Student: The target is a DUF4351 domain-containing protein from Gammaproteobacteria.

Target sequence: MNAMLRENMQLWYQTAEERGKAQGIAQTLLYFLTDKFGQVDDKTQALIYRLDENSLFECIKRLKGAHSVQDILGQV

Starting minibinder: SEEERRRRLERRARRIVRRARRRFELPPDLGPAADFFLHLLFQDGERDPDAAAEFVVDVFAPLAPPDELARLRRALREAGREIFP

Predicted structure:
């Protein structure tokens, strides 16, 4: 019981840390999109905040070649 | 196996980058840049760490003043040389 409870708490803390990391990267992507393309609508912002870390970095990688927000998010 | 070797290298690379962030006094706002560098090396497979470092600096240029970007560049380039000597 103690080992199982501690293992569940460790998974909880790891998940919360990963979520916070992904949210920070999402804020960074939103900053870059706003800087490059202007205001991002609420629906698109909500989508960005649900993406995982790898997907967010793939979007950030596309920034230099993108002509629109759709060019960056069209594959997510 | 090769996958186990890659995971060990990636864990070592994370420690190297974390140490470089402290050494060059990178602000927390540039934490995503350091993570992006690791993404380019290990998820995207970029074999040239200097090219990866320059790409990260170019992307993050609007976020930080020139002195912070210069420290970021130095940190990532030194980390890359330690990761792939």

Every structure and binding effect we discuss is computed rather than measured.

Would Q43L/L63F hurt the binder's grip on the target?

Tutor: Yes, predicted binding is much weaker. Binder L43, in helix 2, rests against target N54, which the glutamine only grazes. Loop position 63 leaves target Y31 for target L5, F32 and D35. Losing Y31 may outweigh the new packing, but the swaps can't be separated. The starting design remains the incumbent, our best so far.

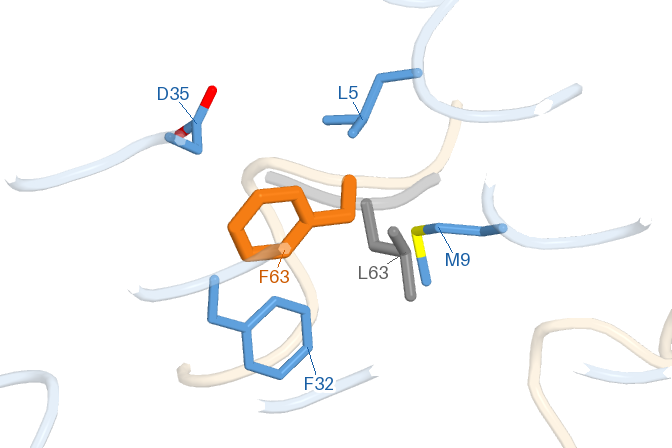
L63F near target L5, M9, F32 and D35, with the old binder laid onto the new pose (old side chain gray, new orange, target residues blue). Throughout, dashed lines are the polar contacts of just the one model drawn; the text goes by what most predictions agree on, which may be fewer bonds.

Student: Does D35F/D58H show enhanced affinity over the incumbent?

Tutor: No, predicted affinity is greatly diminished. Binder D35 and D58 form salt bridges with target K21 and K64, respectively, and neither replacement carries a negative charge. That may be the cost, though the variant has no reliable placement on the target to confirm it.

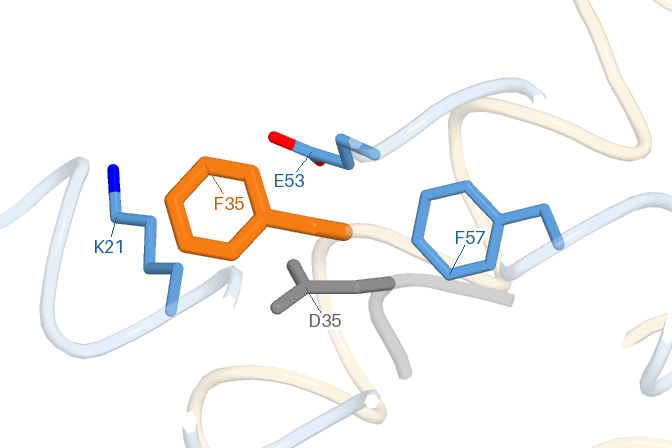
D35F with target K21, E53 and F57.

Student: In your opinion, does D35I/F36Y push affinity up or down?

Tutor: Far down, in the prediction, and the binding position becomes uncertain. Binder D35 again gives up its charge, while F36, which lies against target F57, I60 and K61, gains a hydroxyl. Burying a polar group on that largely greasy patch could be costly.

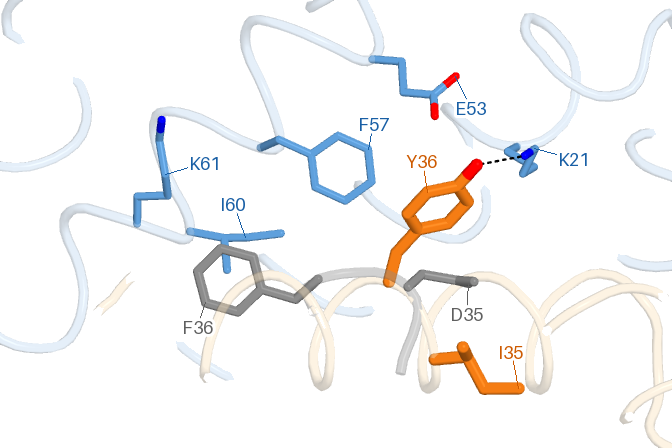
F36Y and D35I with target K21, E53, F57, I60 and K61.

Student: Could L40I/Q43P boost binding?

Tutor: No, predicted binding falls sharply, with no dependable docking. In the incumbent, binder L40 leans on target K61 and Q43 just brushes target N54. Proline tends to break helices and isoleucine suits them less than leucine, so helix 2 itself may suffer.

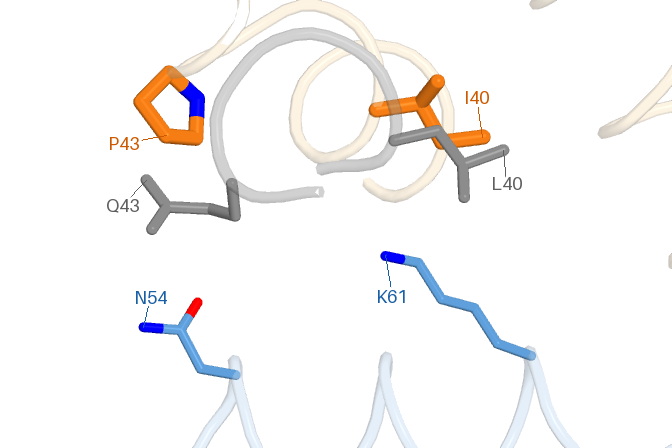
L40I and Q43P with target N54 and K61.

Student: Suppose F36W/F55W/V59F were introduced. What would happen?

Tutor: Binding is expected to weaken greatly. Binder F36 meets the patch around target F57, while in helix 3, F55 meets target K61 and K64, and V59 target F32 and K64. All three side chains grow, so crowding is plausible, but no trustworthy complex emerges to show it.

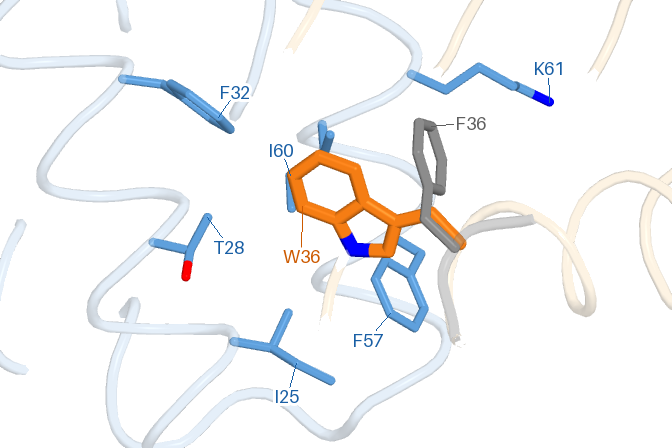
F36W laid onto the earlier pose, with target I25, T28, F32, F57, I60 and K61.

Student: Would F36V/D58E loosen the binder's grip?

Tutor: Yes, modelled binding is far weaker, and the binder finds no clear seat. Valine may be too short to cover target F57 and I60 as binder F36 does. Glutamate keeps the charge that pairs with target K64 but changes its reach, so either swap could contribute.

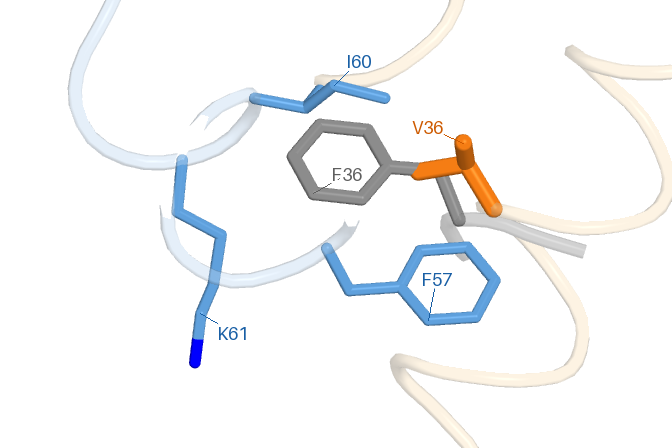
F36V with target F57, I60 and K61.

Student: Does L40F/V59A have higher affinity than the incumbent?

Tutor: No, much lower by prediction. The binder puts a rigid ring where leucine meets target K61, and trims the valine touching target F32 and K64. A bump and a gap could result, though the variant's geometry is too uncertain to tell.

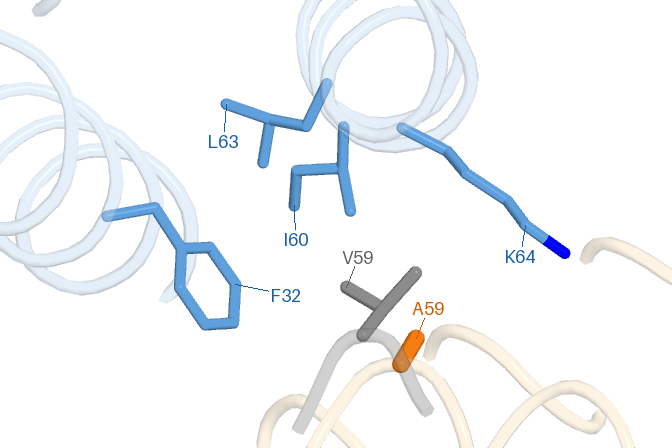
V59A with target F32, I60, L63 and K64.

Student: Which way does Q43L/F55L push affinity?

Tutor: Down, in the prediction, though less steeply than in earlier rounds. Binder L43 again settles against target N54, but L55 holds no lasting contact, whereas F55 lies on target K61 and K64. This suggests a ring reaches those lysines' hydrocarbon stems better. The starting design still stands.

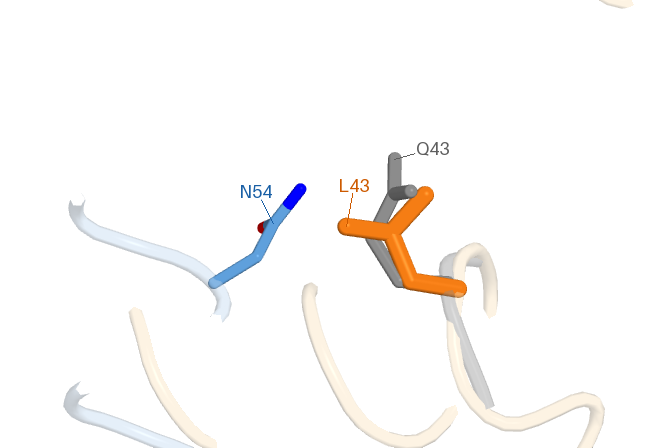
Q43L beside target N54, with the old binder laid onto the new pose.

Student: Could F55Y/P62R strengthen binding?

Tutor: Yes, predicted binding improves, and both swaps enter the incumbent. In the loop, binder P62 has a backbone hydrogen bond to target Y31, whereas R62 forms a salt bridge with target D35. Binder Y55 only skims target K61, and binder D44 stops packing against that lysine while keeping its salt bridge. The new charge pair seems the likelier benefit, but no variant isolates it.

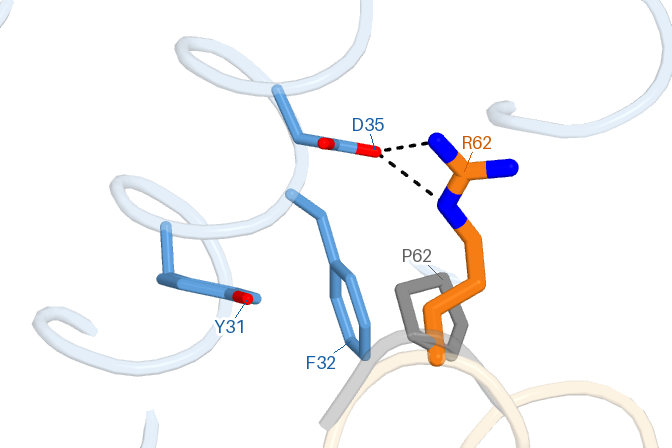
P62R with target Y31, F32 and D35.

Student: Suppose the binder took on D35I/F36W/V59L. What then?

Tutor: It is expected to bind far more weakly, with no convincing bound arrangement. Isoleucine removes the binder's negative charge near target E53, which might seem helpful. However, the larger side chains at 36 and 59 may fit poorly against target F57 and F32, respectively.

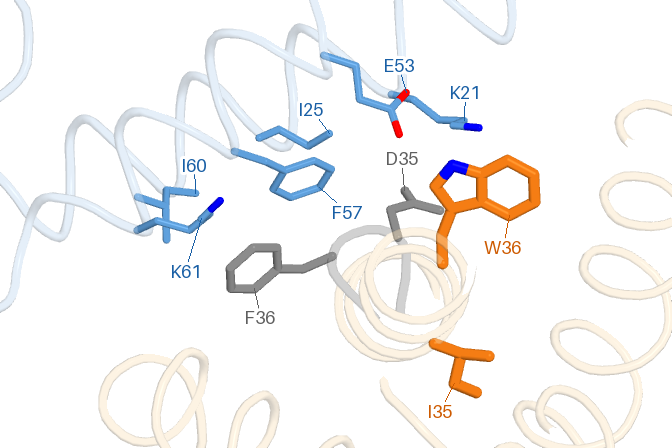
F36W and D35I laid onto the earlier pose, with target K21, I25, E53, F57, I60 and K61.

Student: Would D44Y/V59M/F60I hurt the binder's hold?

Tutor: Yes, severely, by prediction. Tyrosine removes binder D44's repulsion with target E58, but also its salt bridge to target K61. The other swaps reshape the binder surface covering target T28 and F32. With the variant's placement unresolved, either change is a possible cause.

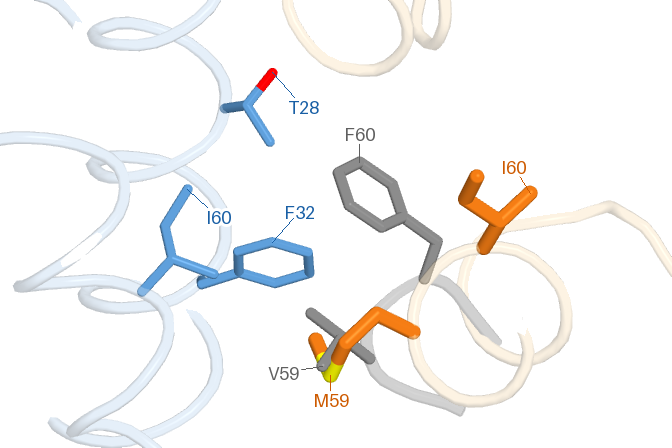
V59M and F60I laid onto the earlier pose, with target T28, F32 and I60.

Student: Does R14E/L63M show enhanced affinity over the incumbent?

Tutor: Yes, computed affinity is enhanced, and both swaps are kept. Binder R14, in helix 1, sits near the similarly positive target K21, while E14 has no persistent partner. Binder M63 touches target Y31 and F32 just as leucine does. Relief of repulsion is a reasonable inference, although flexible methionine may also fit better.

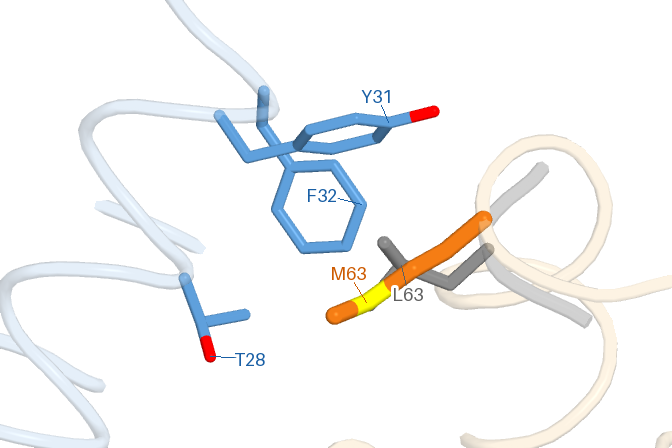
L63M with target T28, Y31 and F32.

Student: What's your view of P32T/F36H/R62L: affinity up or down?

Tutor: Predicted affinity goes far down, and no reliable complex forms. Leucine cannot keep binder R62's salt bridge to target D35, and histidine brings polarity to the patch at target F57 and I60. The binder also replaces the proline resting on target I25. Any of these might matter.

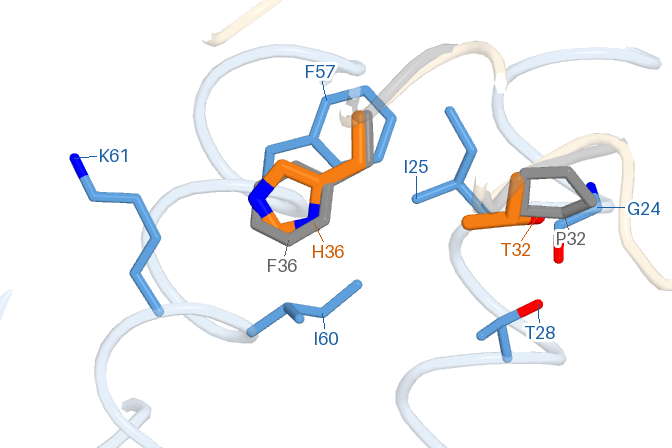
P32T and F36H laid onto the earlier pose, with target G24, I25, T28, F57, I60 and K61.

Student: Could G31R/F36I/D58Y boost binding?

Tutor: Yes, modelled binding improves, and all three join the incumbent. Binder G31 and D58 have no steady partners going into this round. Now R31, in helix 2, forms a salt bridge with target E17, and Y58 lies against target F32, L63 and K64. The smaller binder I36 keeps target F57 and I60 but lets go of K61.

Elsewhere, binder L40 and D44 gain packing against target K61, and binder P32 against target G24, while binder D35 loses target F57 and binder H39 loses target N54. Putting two idle positions to work may explain the gain, but the credit belongs to the set.

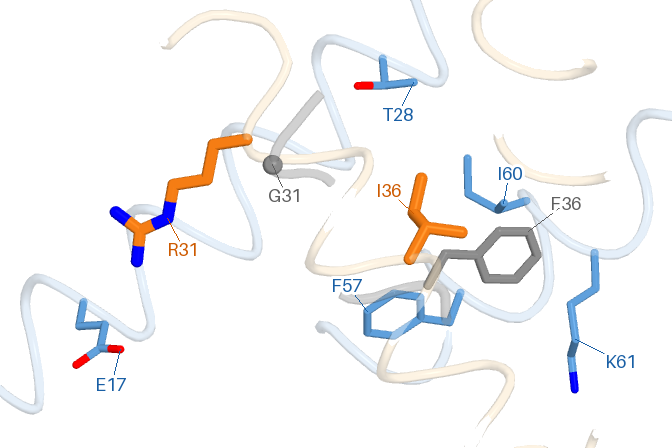
F36I and G31R with target E17, T28, F57, I60 and K61.

Student: Suppose D44N/M63Y were introduced. How would binding respond?

Tutor: It is predicted to weaken greatly, leaving the docking uncertain. Asparagine resembles binder D44 in size but lacks the charge that pairs with target K61. Tyrosine may also be too bulky where binder M63 meets target Y31, echoing the round with phenylalanine there.

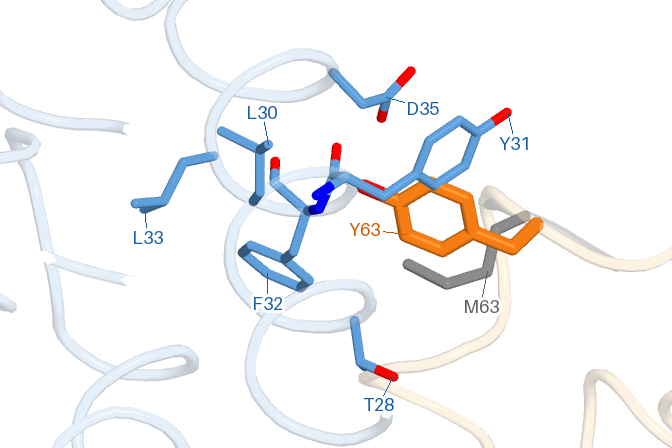
M63Y laid onto the earlier pose, with target T28, L30, Y31, F32, L33 and D35.

Student: Would R31H/Y58Q weaken the grip?

Tutor: Yes, the computed loss is large. Binder H31 drops the salt bridge to target E17, and binder Q58 drops the packing against target F32, L63 and K64. The binder shifts: its V59 and F60 pick up target F32, but its L40 leaves target K61, and its Y55 loses both packing and a backbone hydrogen bond with target I60. The replaced pair may therefore help hold the whole interface in register.

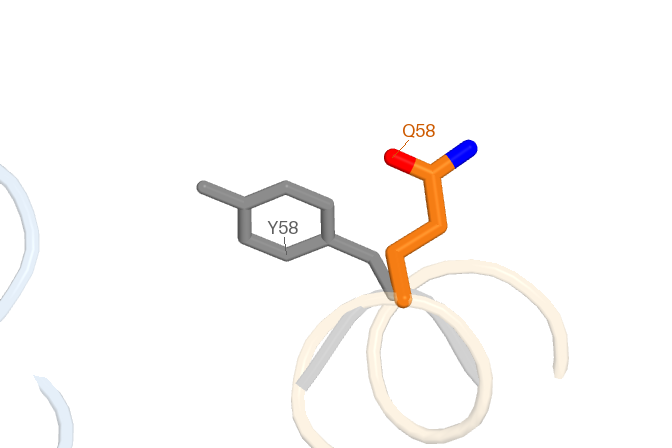
Y58Q, with the old binder laid onto the new pose and no target residue near enough to draw.

Student: Does H39M/V59I improve on the incumbent's affinity?

Tutor: No, predicted affinity is comparable, so the incumbent stays. Binder H39 touches target F57, and M39 adds target K21, I25 and E53. Binder I59 meets target L63 as valine does. Binder L40 and D44 gain target F57, but binder I36, L40 and Y58 lose target F57, K61 and L63, respectively. The gains and losses may simply cancel.

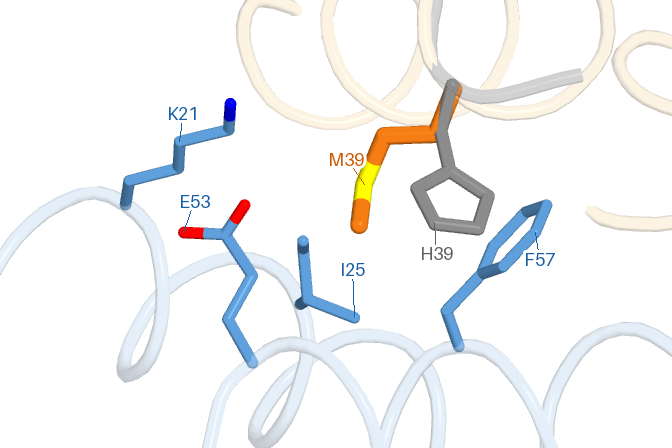
H39M with target K21, I25, E53 and F57.

Student: Do you expect Y58S/R62Y to move affinity up or down?

Tutor: Far down, by prediction, with no settled binding position. Serine is probably too small to replace binder Y58 across target F32, L63 and K64, and tyrosine at 62 cannot form a salt bridge with target D35.

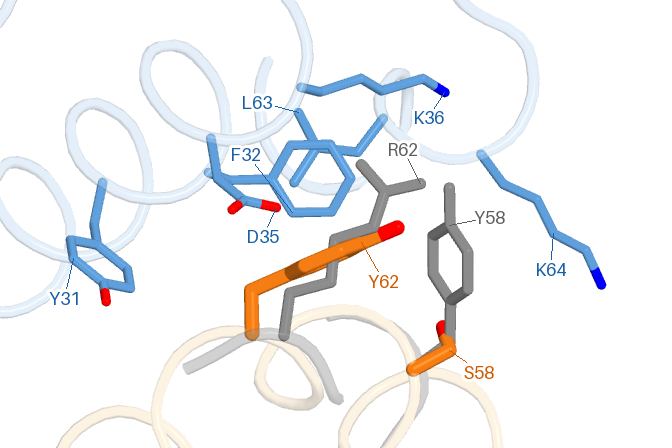
R62Y and Y58S laid onto the earlier pose, with target Y31, F32, D35, K36, L63 and K64.

Student: Could D35Q/Y58D/R62D increase binding?

Tutor: No, modelled binding drops steeply, and the fit is unresolved. The binder alters its D35, which rests on target K21, and gives up the Y58 ring. Reversing the charge at 62 also puts an acid where it could repel target D35.

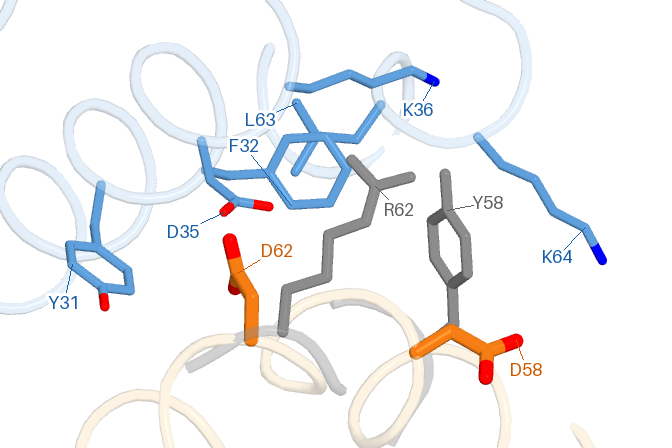
Y58D and R62D laid onto the earlier pose, with target Y31, F32, D35, K36, L63 and K64.

Student: Which design comes out best overall?

Tutor: The incumbent carrying R14E/G31R/F36I/F55Y/D58Y/P62R/L63M. Its predicted binding is far better than the starting design's, and its interface is modelled with confidence.

Final sequence: SEEERRRRLERRAERIVRRARRRFELPPDLRPAADIFLHLLFQDGERDPDAAAEYVVYVFARMAPPDELARLRRALREAGREIFP

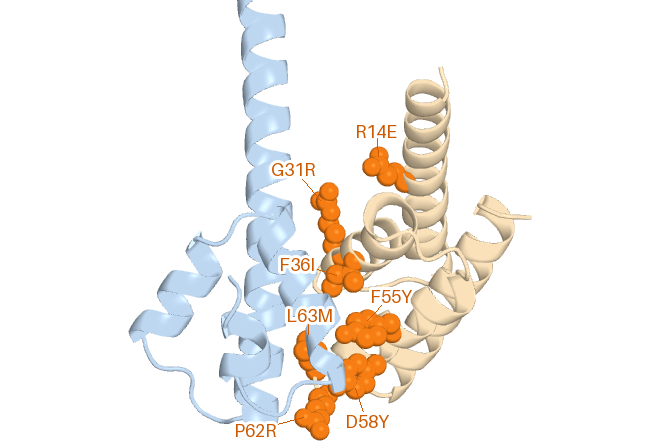
The whole final complex, with the target pale blue, the binder pale orange and side chains that differ from the start as orange spheres.

Student: What does this target want from a binder?

Tutor: The predictions favor a hydrophobic center bordered by complementary charges. Binder R31 pairs with target E17, binder D44 with target K61, and binder R62 with target D35.

In helix 2, they favor a nonpolar side chain at 36, such as isoleucine, over target F57 and I60. Binder P32, D35 and L40 add packing against target G24, K21 and K61, respectively. Position 39, on target F57, appears to accept histidine or methionine.

In helix 3, they favor aromatic rings. Binder Y55 ends up lying against target I60, K61 and K64 and hydrogen bonding to the backbone of those residues and target L63, which suits a ring bearing a hydroxyl. Binder Y58 covers target F32, L63 and K64, and binder F60 meets target T28. Alongside them, binder V59 touches target L63, and the loop's M63 rests on target Y31.

The predictions disfavor designs that remove the salt bridges, add proline at binder 43, put a ring at 63, or trade Y58 for a smaller polar residue. The same goes for valine, histidine, tyrosine or tryptophan at 36, and a positive charge at 14, near target K21, may also be best avoided. Since every round combines swaps, each of these preferences is an inference from how the combinations fare.